# Side-chain changes in a minibinder against an Activator of Hsp90 ATPase homologue

The target was a bacterial Activator of Hsp90 ATPase homologue 1/2-like C-terminal domain-containing protein.

Target sequence: MESVINKDTKTLVITAEFDAGRDMVWRALTERDLMRQWYFDLAEFRAEVGFKFEFWAGDDHGKRWKHLCEVTDVEPETKIGYTWKYDGYSGISHVLFELFDAKGGTLLKLTHSGIDTFPADVPELALHNFETGWNHIIDNSLKNFLEKK

Starting minibinder: QPLTPFDRLRALWRALIRDVGPDAERYLEEFGRIFVENRDEFDPRERDFAQWLYETMVAAIRQ

Here is the predicted structure of the unmutated complex.
């Protein structure tokens, strides 16, 4: 697993490889009953452009954050992307998951752009905190979920 | 199973990005050679990703 921050574009990119096929990784990213096992506990999810969803998630300091999202990109077994913002805060970011074939399994590329639109005086919304959070979600939670299959 | 050209590009990128050292320029040159020699084996999404990999390698060397 690799993570890269482009300082000029303020974009976080994470890459990870899994033995699971693209169909299984796609289901893990888009099926609510699977997402709740490794990602976040969403009330509903549909991989349809324009589908809006919300969820609460805590940070490392016990504060809970209401995420507001809208699906913008759908290509089955290939990509799923959505806007990503916080209720009560300015700014809007975008999260894109892309899947590629790689060495008998799947390469996942996660791109989180627009993090620099969040208020600069809210340290929990800094690029480094997103990098730490995504590294754990992808390289621990998703990896462990897919390996149990 | 053999590494695809795309797998080889990612391996060079990973080697450079993890530790920018004296071989960094060599990794970038080899990356370019593999991409050019195998250009017809990349689909458009892989080409876009390879371009991104190349740009991050260049940026890392210039830091």
């Amino acid at each position: 697993m690799e993570s890269v921050i482009n300082k000029d574009t303020k974009t976080l990119v994470i890459t990870a490889e899994f033995d699971a096929g693209r169909d299984m990784v796609w289901r893990a990213l888009t099926e609510r009953d699977l997402m709740r096992q490794w990602y976040f506990d969403l009330a509903e999810f549909r991989a349809e452009v324009g589908f809006k969803f919300e969820f609460w998630a805590g940070d490392d300091h016990g504060k809970r954050w209401k995420h507001l999202c809208e699906v913008t990109d759908v290509e089955p077994e290939t990509k799923i992307g959505y806007t990503w913002k916080y209720d009560g805060y300015s700014g809007i970011s975008h999260v894109l998951f892309e899947l590629f074939d790689a060495k008998g399994g799947t390469l996942l590329k996660l791109t989180h752009s627009g993090i620099d639109t969040f208020p600069a005086d809210v340290p929990e919304l800094a690029l480094h905190n997103f990098e730490t959070g995504w590294n754990h979600i992808i390289d621990n939670s998703l990896k462990n979920f897919l390996e149990k299959k | 199973q053999p590494l695809t050209p795309f797998d080889r590009l990612r391996a060079l990128w990973r080697a450079l990005i993890r530790d920018v050292g004296p071989d960094a320029e060599r990794y970038l040159e080899e990356f370019g050679r593999i991409f050019v020699e195998n250009r017809d084996e990349f689909d458009p999404r892989e080409r876009d990703f390879a371009q991104w990999l190349y740009e991050t390698m260049v940026a890392a060397i210039r830091q």

All structures and changes in binding described here were predicted, not measured.

## F6H/R18H/F49W/W52I

F6H/R18H/F49W/W52I was predicted to impair binding severely relative to the starting design, the first reference (the best design so far). Binder F6, F49 and W52 had together covered target V4, V13, T15, F100, L107 and K109, while binder R18 had formed a salt bridge with target E2. The variant could not be placed reliably, and no single change could be blamed.

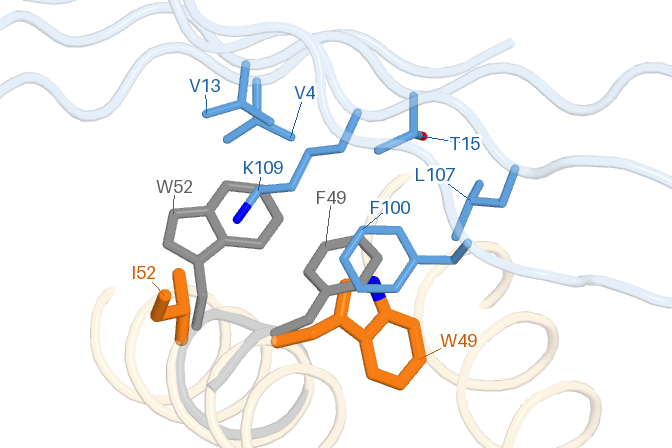
F49W and W52I laid onto the earlier pose, with old side chains in gray, new ones in orange and target V4, V13, T15, F100, L107 and K109 in blue. Here and below, any dashes link polar atoms that lie close in one sampled model; the text follows the consensus of the predictions, so the two can differ.

## F49L

The F49L design was expected to be a much weaker binder. In binder helix 3, F49 had rested against target T15, F100, L107 and K109; with leucine, no dependable binding position emerged. Leucine is also hydrophobic, so its shorter, branched shape may have been the problem.

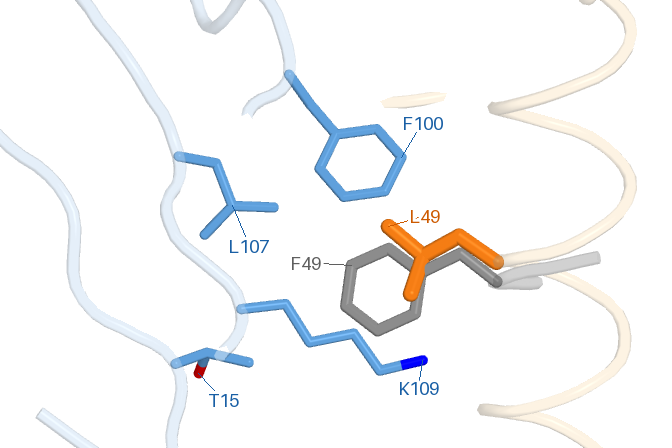
F49L beside target T15, F100, L107 and K109.

## Q1S/L3F/R18Y/E46K

Q1S/L3F/R18Y/E46K was computed to be highly unfavorable. Binder L3 had leaned on target K103 and binder R18 had paired with target E2, whereas binder Q1 and E46 had only grazed the surface. The new complex was too uncertain to interpret, and the four effects could not be separated.

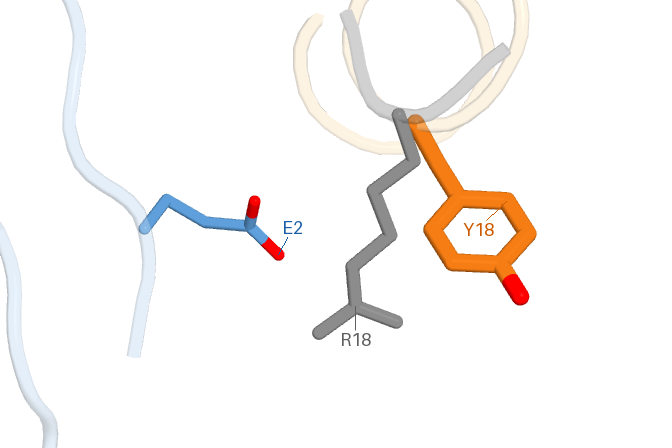
R18Y beside target E2.

## L28A

L28A was expected to reduce affinity. Neither residue at this position in binder helix 2 touched the target consistently, so contacts did not explain the result. The smaller alanine may have loosened the binder's own packing.

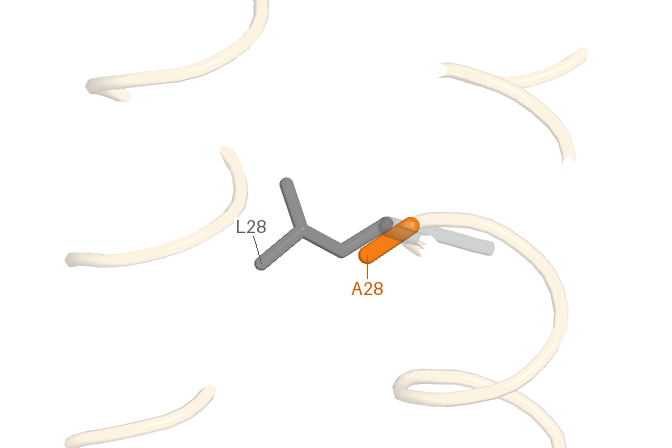
L28A, with no target residue near enough to draw.

## W52Y

W52Y was predicted to impair binding greatly. In binder helix 3, W52 had lain across V4 and V13 on the target's strands, and the tyrosine variant found no reliable placement. A smaller ring bearing a hydroxyl probably covered these two valines less well than the broad indole.

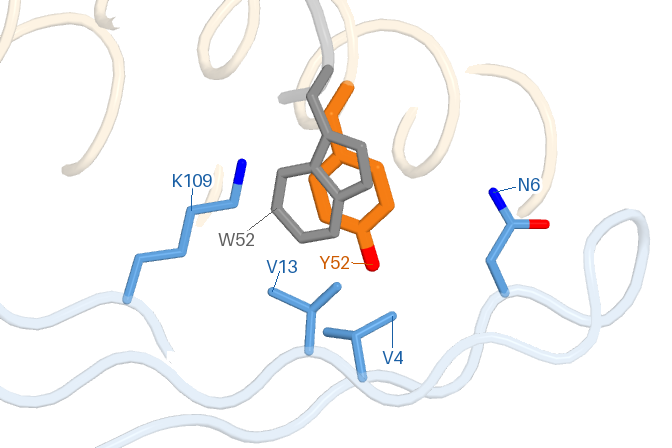
W52Y with target V4, N6, V13 and K109.

## R18V

R18V was expected to make a weaker binder. The arginine in binder helix 1 had lain against target E2 and formed a salt bridge with it. Valine, short and uncharged, kept neither contact, which may have contributed to the decline, as may its poor helix propensity.

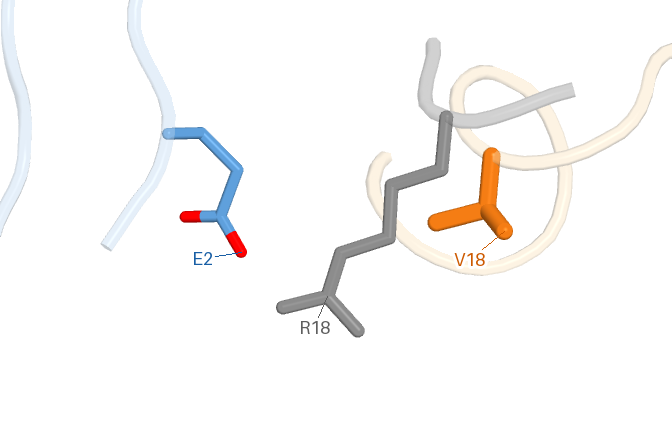
R18V beside target E2.

## D7L

D7L was computed to be unfavorable. In binder helix 1, D7 had only brushed target A102 and K103, whereas leucine settled against A102. Binder R10 gained a salt bridge with target E2, but binder F6 lost target F100. The added hydrophobic contact apparently did not make up for what was lost.

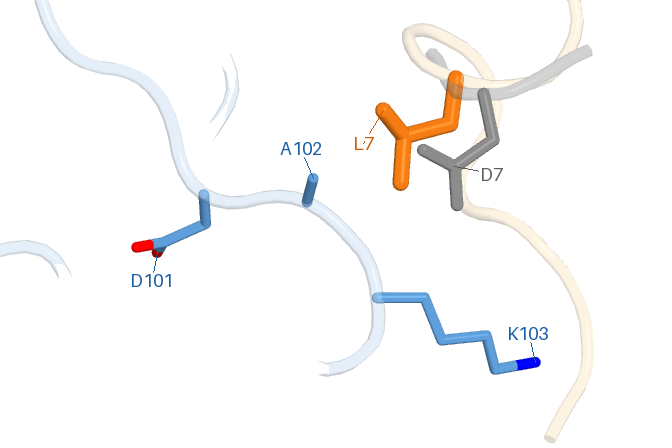
D7L with target D101, A102 and K103.

## R10I

R10I was predicted to improve binding, and this design became the reference. In binder helix 1, isoleucine gave up the arginine's salt bridge with target E17 but stayed against target L107. Binder W13 gained contact with target T15, although binder F6 lost target L107 and binder R14 approached the similarly charged target K103. A nonpolar side chain seemed to suit this site better than a charged one.

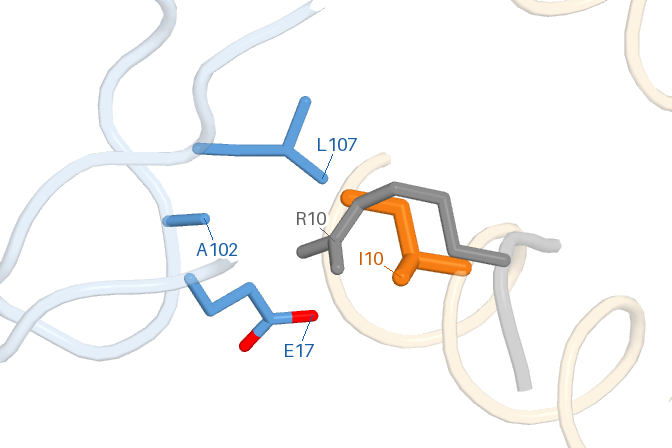
R10I with target E17, A102 and L107.

## R18K

R18K was expected to leave affinity about the same and was not kept. In the R10I reference, binder R18 had no persistent target contact, and lysine made none either. Exchanging one long, positive, helix-friendly side chain for another probably disturbed little.

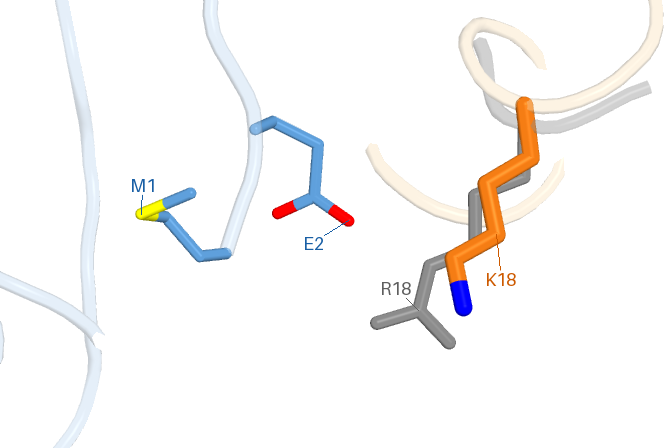
R18K with target M1 and E2.

## R45G

The R45G design was expected to be a far weaker binder. Despite lying near the positive target R22, R45 in binder helix 3 had pressed against target T78 and F100 and hydrogen-bonded to the backbone of target L99. The glycine variant could not be positioned with confidence, plausibly because it lacked that anchor and had a more flexible helix.

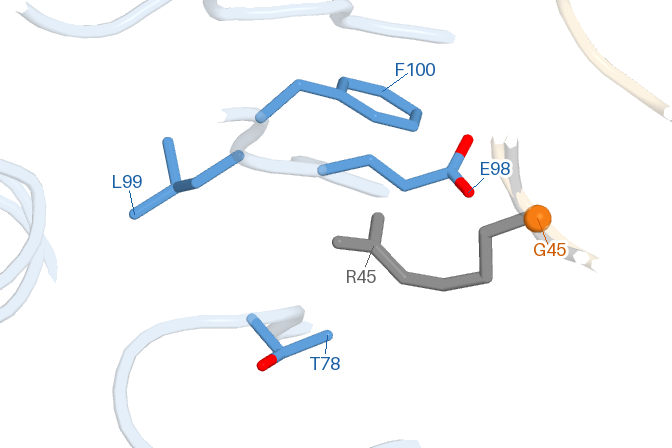
R45G laid onto the earlier pose, with target T78, E98, L99 and F100.

## I17P

I17P was computed to be strongly unfavorable. Binder I17 had rested on target E2, while proline made no lasting contact. Binder R14 no longer sat near the like charge of target K103, but any benefit was outweighed. Proline lacks a backbone amide hydrogen and probably distorted helix 1.

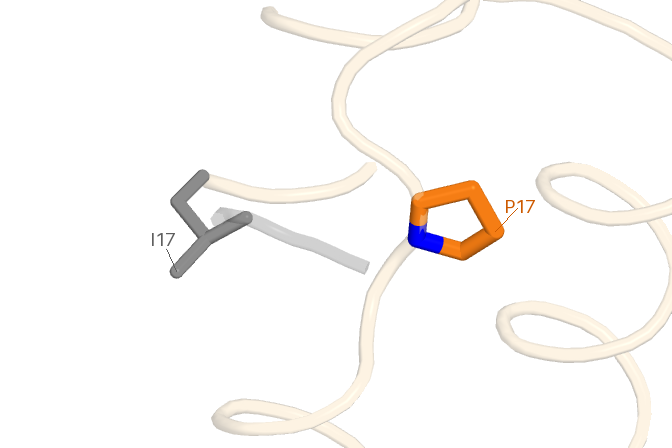
I17P with the old binder laid onto the new pose and no target residue near enough to draw.

## D7E

D7E was expected to reduce affinity sharply. In the reference, binder D7 lay against target K103 and hydrogen-bonded to its backbone. Glutamate kept the bond but leaned on target A102 instead. Contacts were also gained elsewhere, including a salt bridge between binder R45 and target E98, so the contacts did not account for so large a loss.

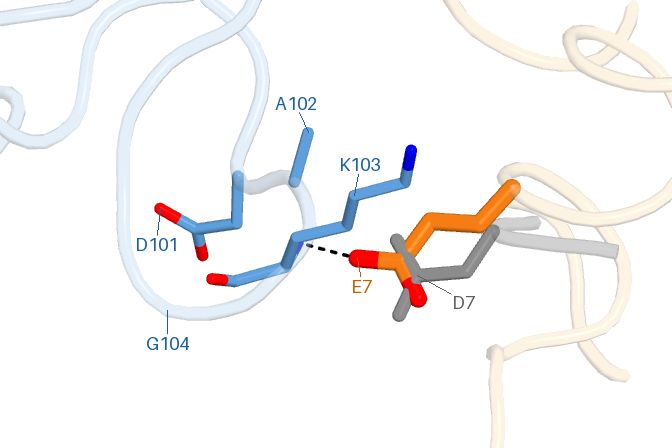
D7E with target D101, A102, K103 and G104.

## W13Y

W13Y was expected to enhance affinity and joined R10I in the reference. The tryptophan in binder helix 1 had sat against target E2 and T15, whereas tyrosine only skimmed these and target V4. Meanwhile, T56 in binder helix 3 came into contact with V4. The smaller ring may have let that helix settle closer.

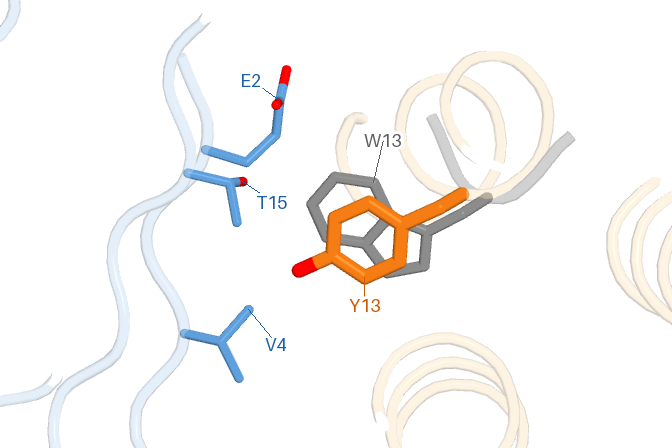
W13Y with target E2, V4 and T15.

## E46L

E46L was predicted to impair binding markedly. In binder helix 3, leucine packed against target F100, which the glutamate had hardly reached, and binder W52 gained target T15. However, binder L3 and F6 lost target K103 and F100, respectively, and a salt bridge present in this reference between binder R18 and target E2 disappeared. The local gain apparently came at the expense of the wider interface.

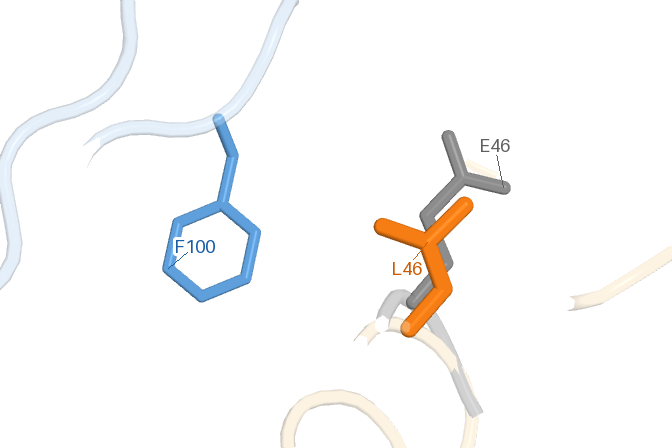
E46L beside target F100.

## I17N

I17N was computed to be very unfavorable. Asparagine kept the isoleucine's contact with target E2 and added a hydrogen bond, but binder R18 lost its salt bridge to that same glutamate. The new bond probably could not repay the loss of nonpolar surface and asparagine's weaker preference for helices.

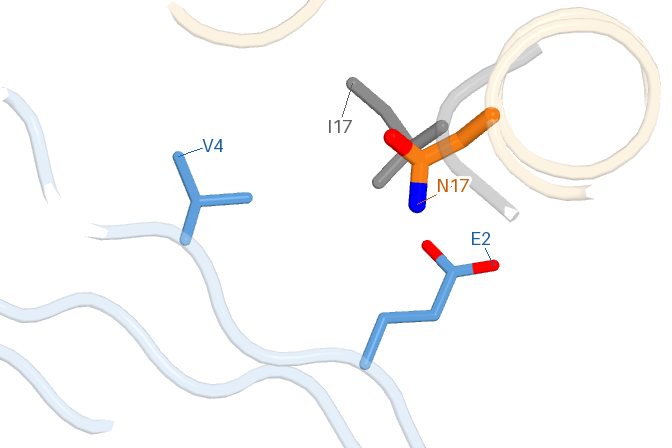
I17N with target E2 and V4.

## I10F

The I10F design was expected to be a stronger binder and became the reference, with W13Y retained. Isoleucine had reached only target L107, while phenylalanine spanned target T15, E17 and L107. Binder F6 also regained L107, although binder R14 lost its salt bridge with target E2. The flat ring likely helped by covering more of the target's strands.

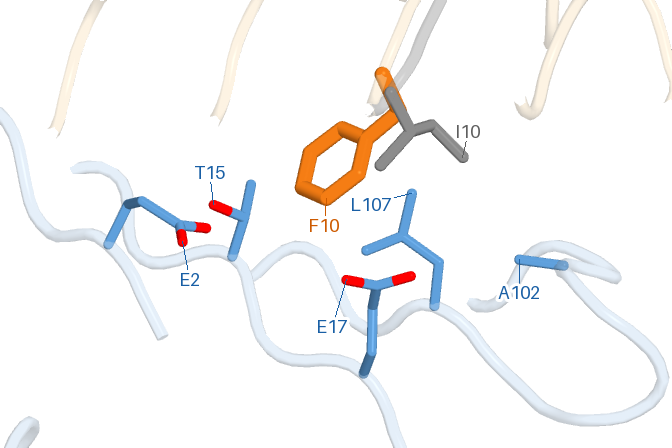
I10F with target E2, T15, E17, A102 and L107.

## R14N

R14N was expected to reduce affinity greatly. In binder helix 1, R14 had lain along target E2 and formed a salt bridge with target E17. Asparagine scarcely reached either, and the binder shifted on the target. Arginine's length and charge seemed to matter more than any repulsion from nearby target K103.

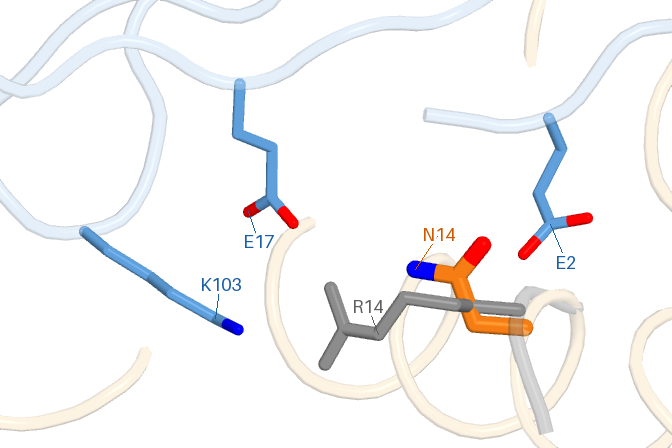
R14N with target E2, E17 and K103.

## L3F/F6Y/R18S/R45I

L3F/F6Y/R18S/R45I was predicted to impair binding severely. All four original binder residues had engaged the target: L3 at K103, F6 at F100 and L107, R18 at E2, and R45 at T78, L99 and F100. No trustworthy arrangement was found for the variant. The result was consistent with R45G, but could not be assigned to position 45 alone.

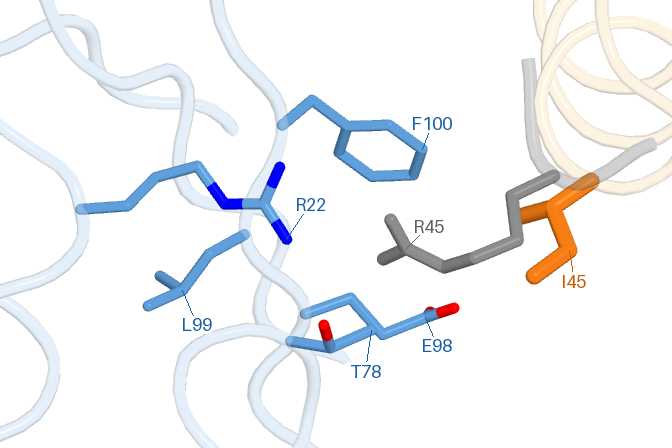
R45I laid onto the earlier pose, with target R22, T78, E98, L99 and F100.

## E25R/N38H/F49M/L53M

E25R/N38H/F49M/L53M was computed to be favorable, and all four changes were kept. Binder positions 25 and 38 in helix 2 and 53 in helix 3 had no stable target contact before or after. Binder M49 retained target F100 and K109 but lost T15 and L107, so contacts did not explain the gain, and no single change could be credited. Flexible, unbranched methionine may have fitted position 49 where leucine had not.

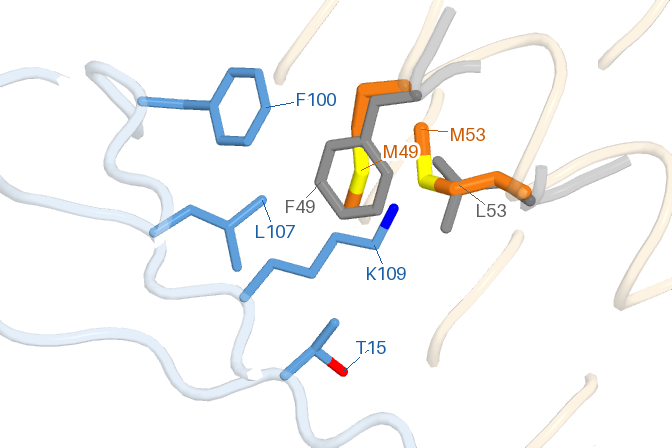
F49M and L53M with target T15, F100, L107 and K109.

## R10F/W13Y/E25R/N38H/F49M/L53M

The best design overall carried these six changes and was expected to be a much stronger binder than the starting one, with a confidently predicted interface.

Final minibinder: QPLTPFDRLFALYRALIRDVGPDARRYLEEFGRIFVEHRDEFDPRERDMAQWMYETMVAAIRQ

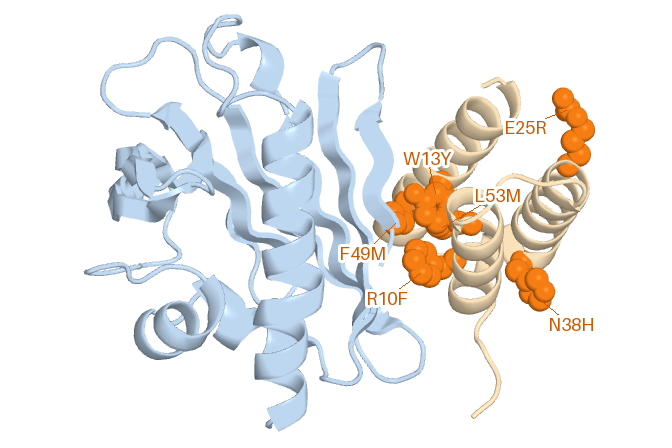
The whole final complex, with the target in pale blue, the binder in pale orange and side chains that differ from the start as orange spheres.

## What the predictions favored

The predictions favored broad nonpolar side chains from binder helices 1 and 3 over the target's strands. Binder F10 covered target T15, E17 and L107, binder F6 met target F100 and L107, and binder W52 lay over target V4, V13 and K109. Binder position 49 accommodated phenylalanine or, alongside other changes, methionine. Size had to suit the site, since tyrosine was preferred to tryptophan at binder position 13 but not at 52.

Around this patch, the predictions favored long, positive side chains: binder R14 for target E17, binder R45 for target T78, F100 and the L99 backbone, and arginine or lysine at binder position 18, near target E2. They also preferred the short binder D7 at the backbone of target K103, and the nonpolar binder I17 against target E2 and V4.

The changes to avoid in the binder, by these predictions, were short replacements for R14, R18 or R45, proline or asparagine at 17, glutamate at 7, leucine at 7, 46 or 49, and alanine at 28, even though that position made no regular contact with the target.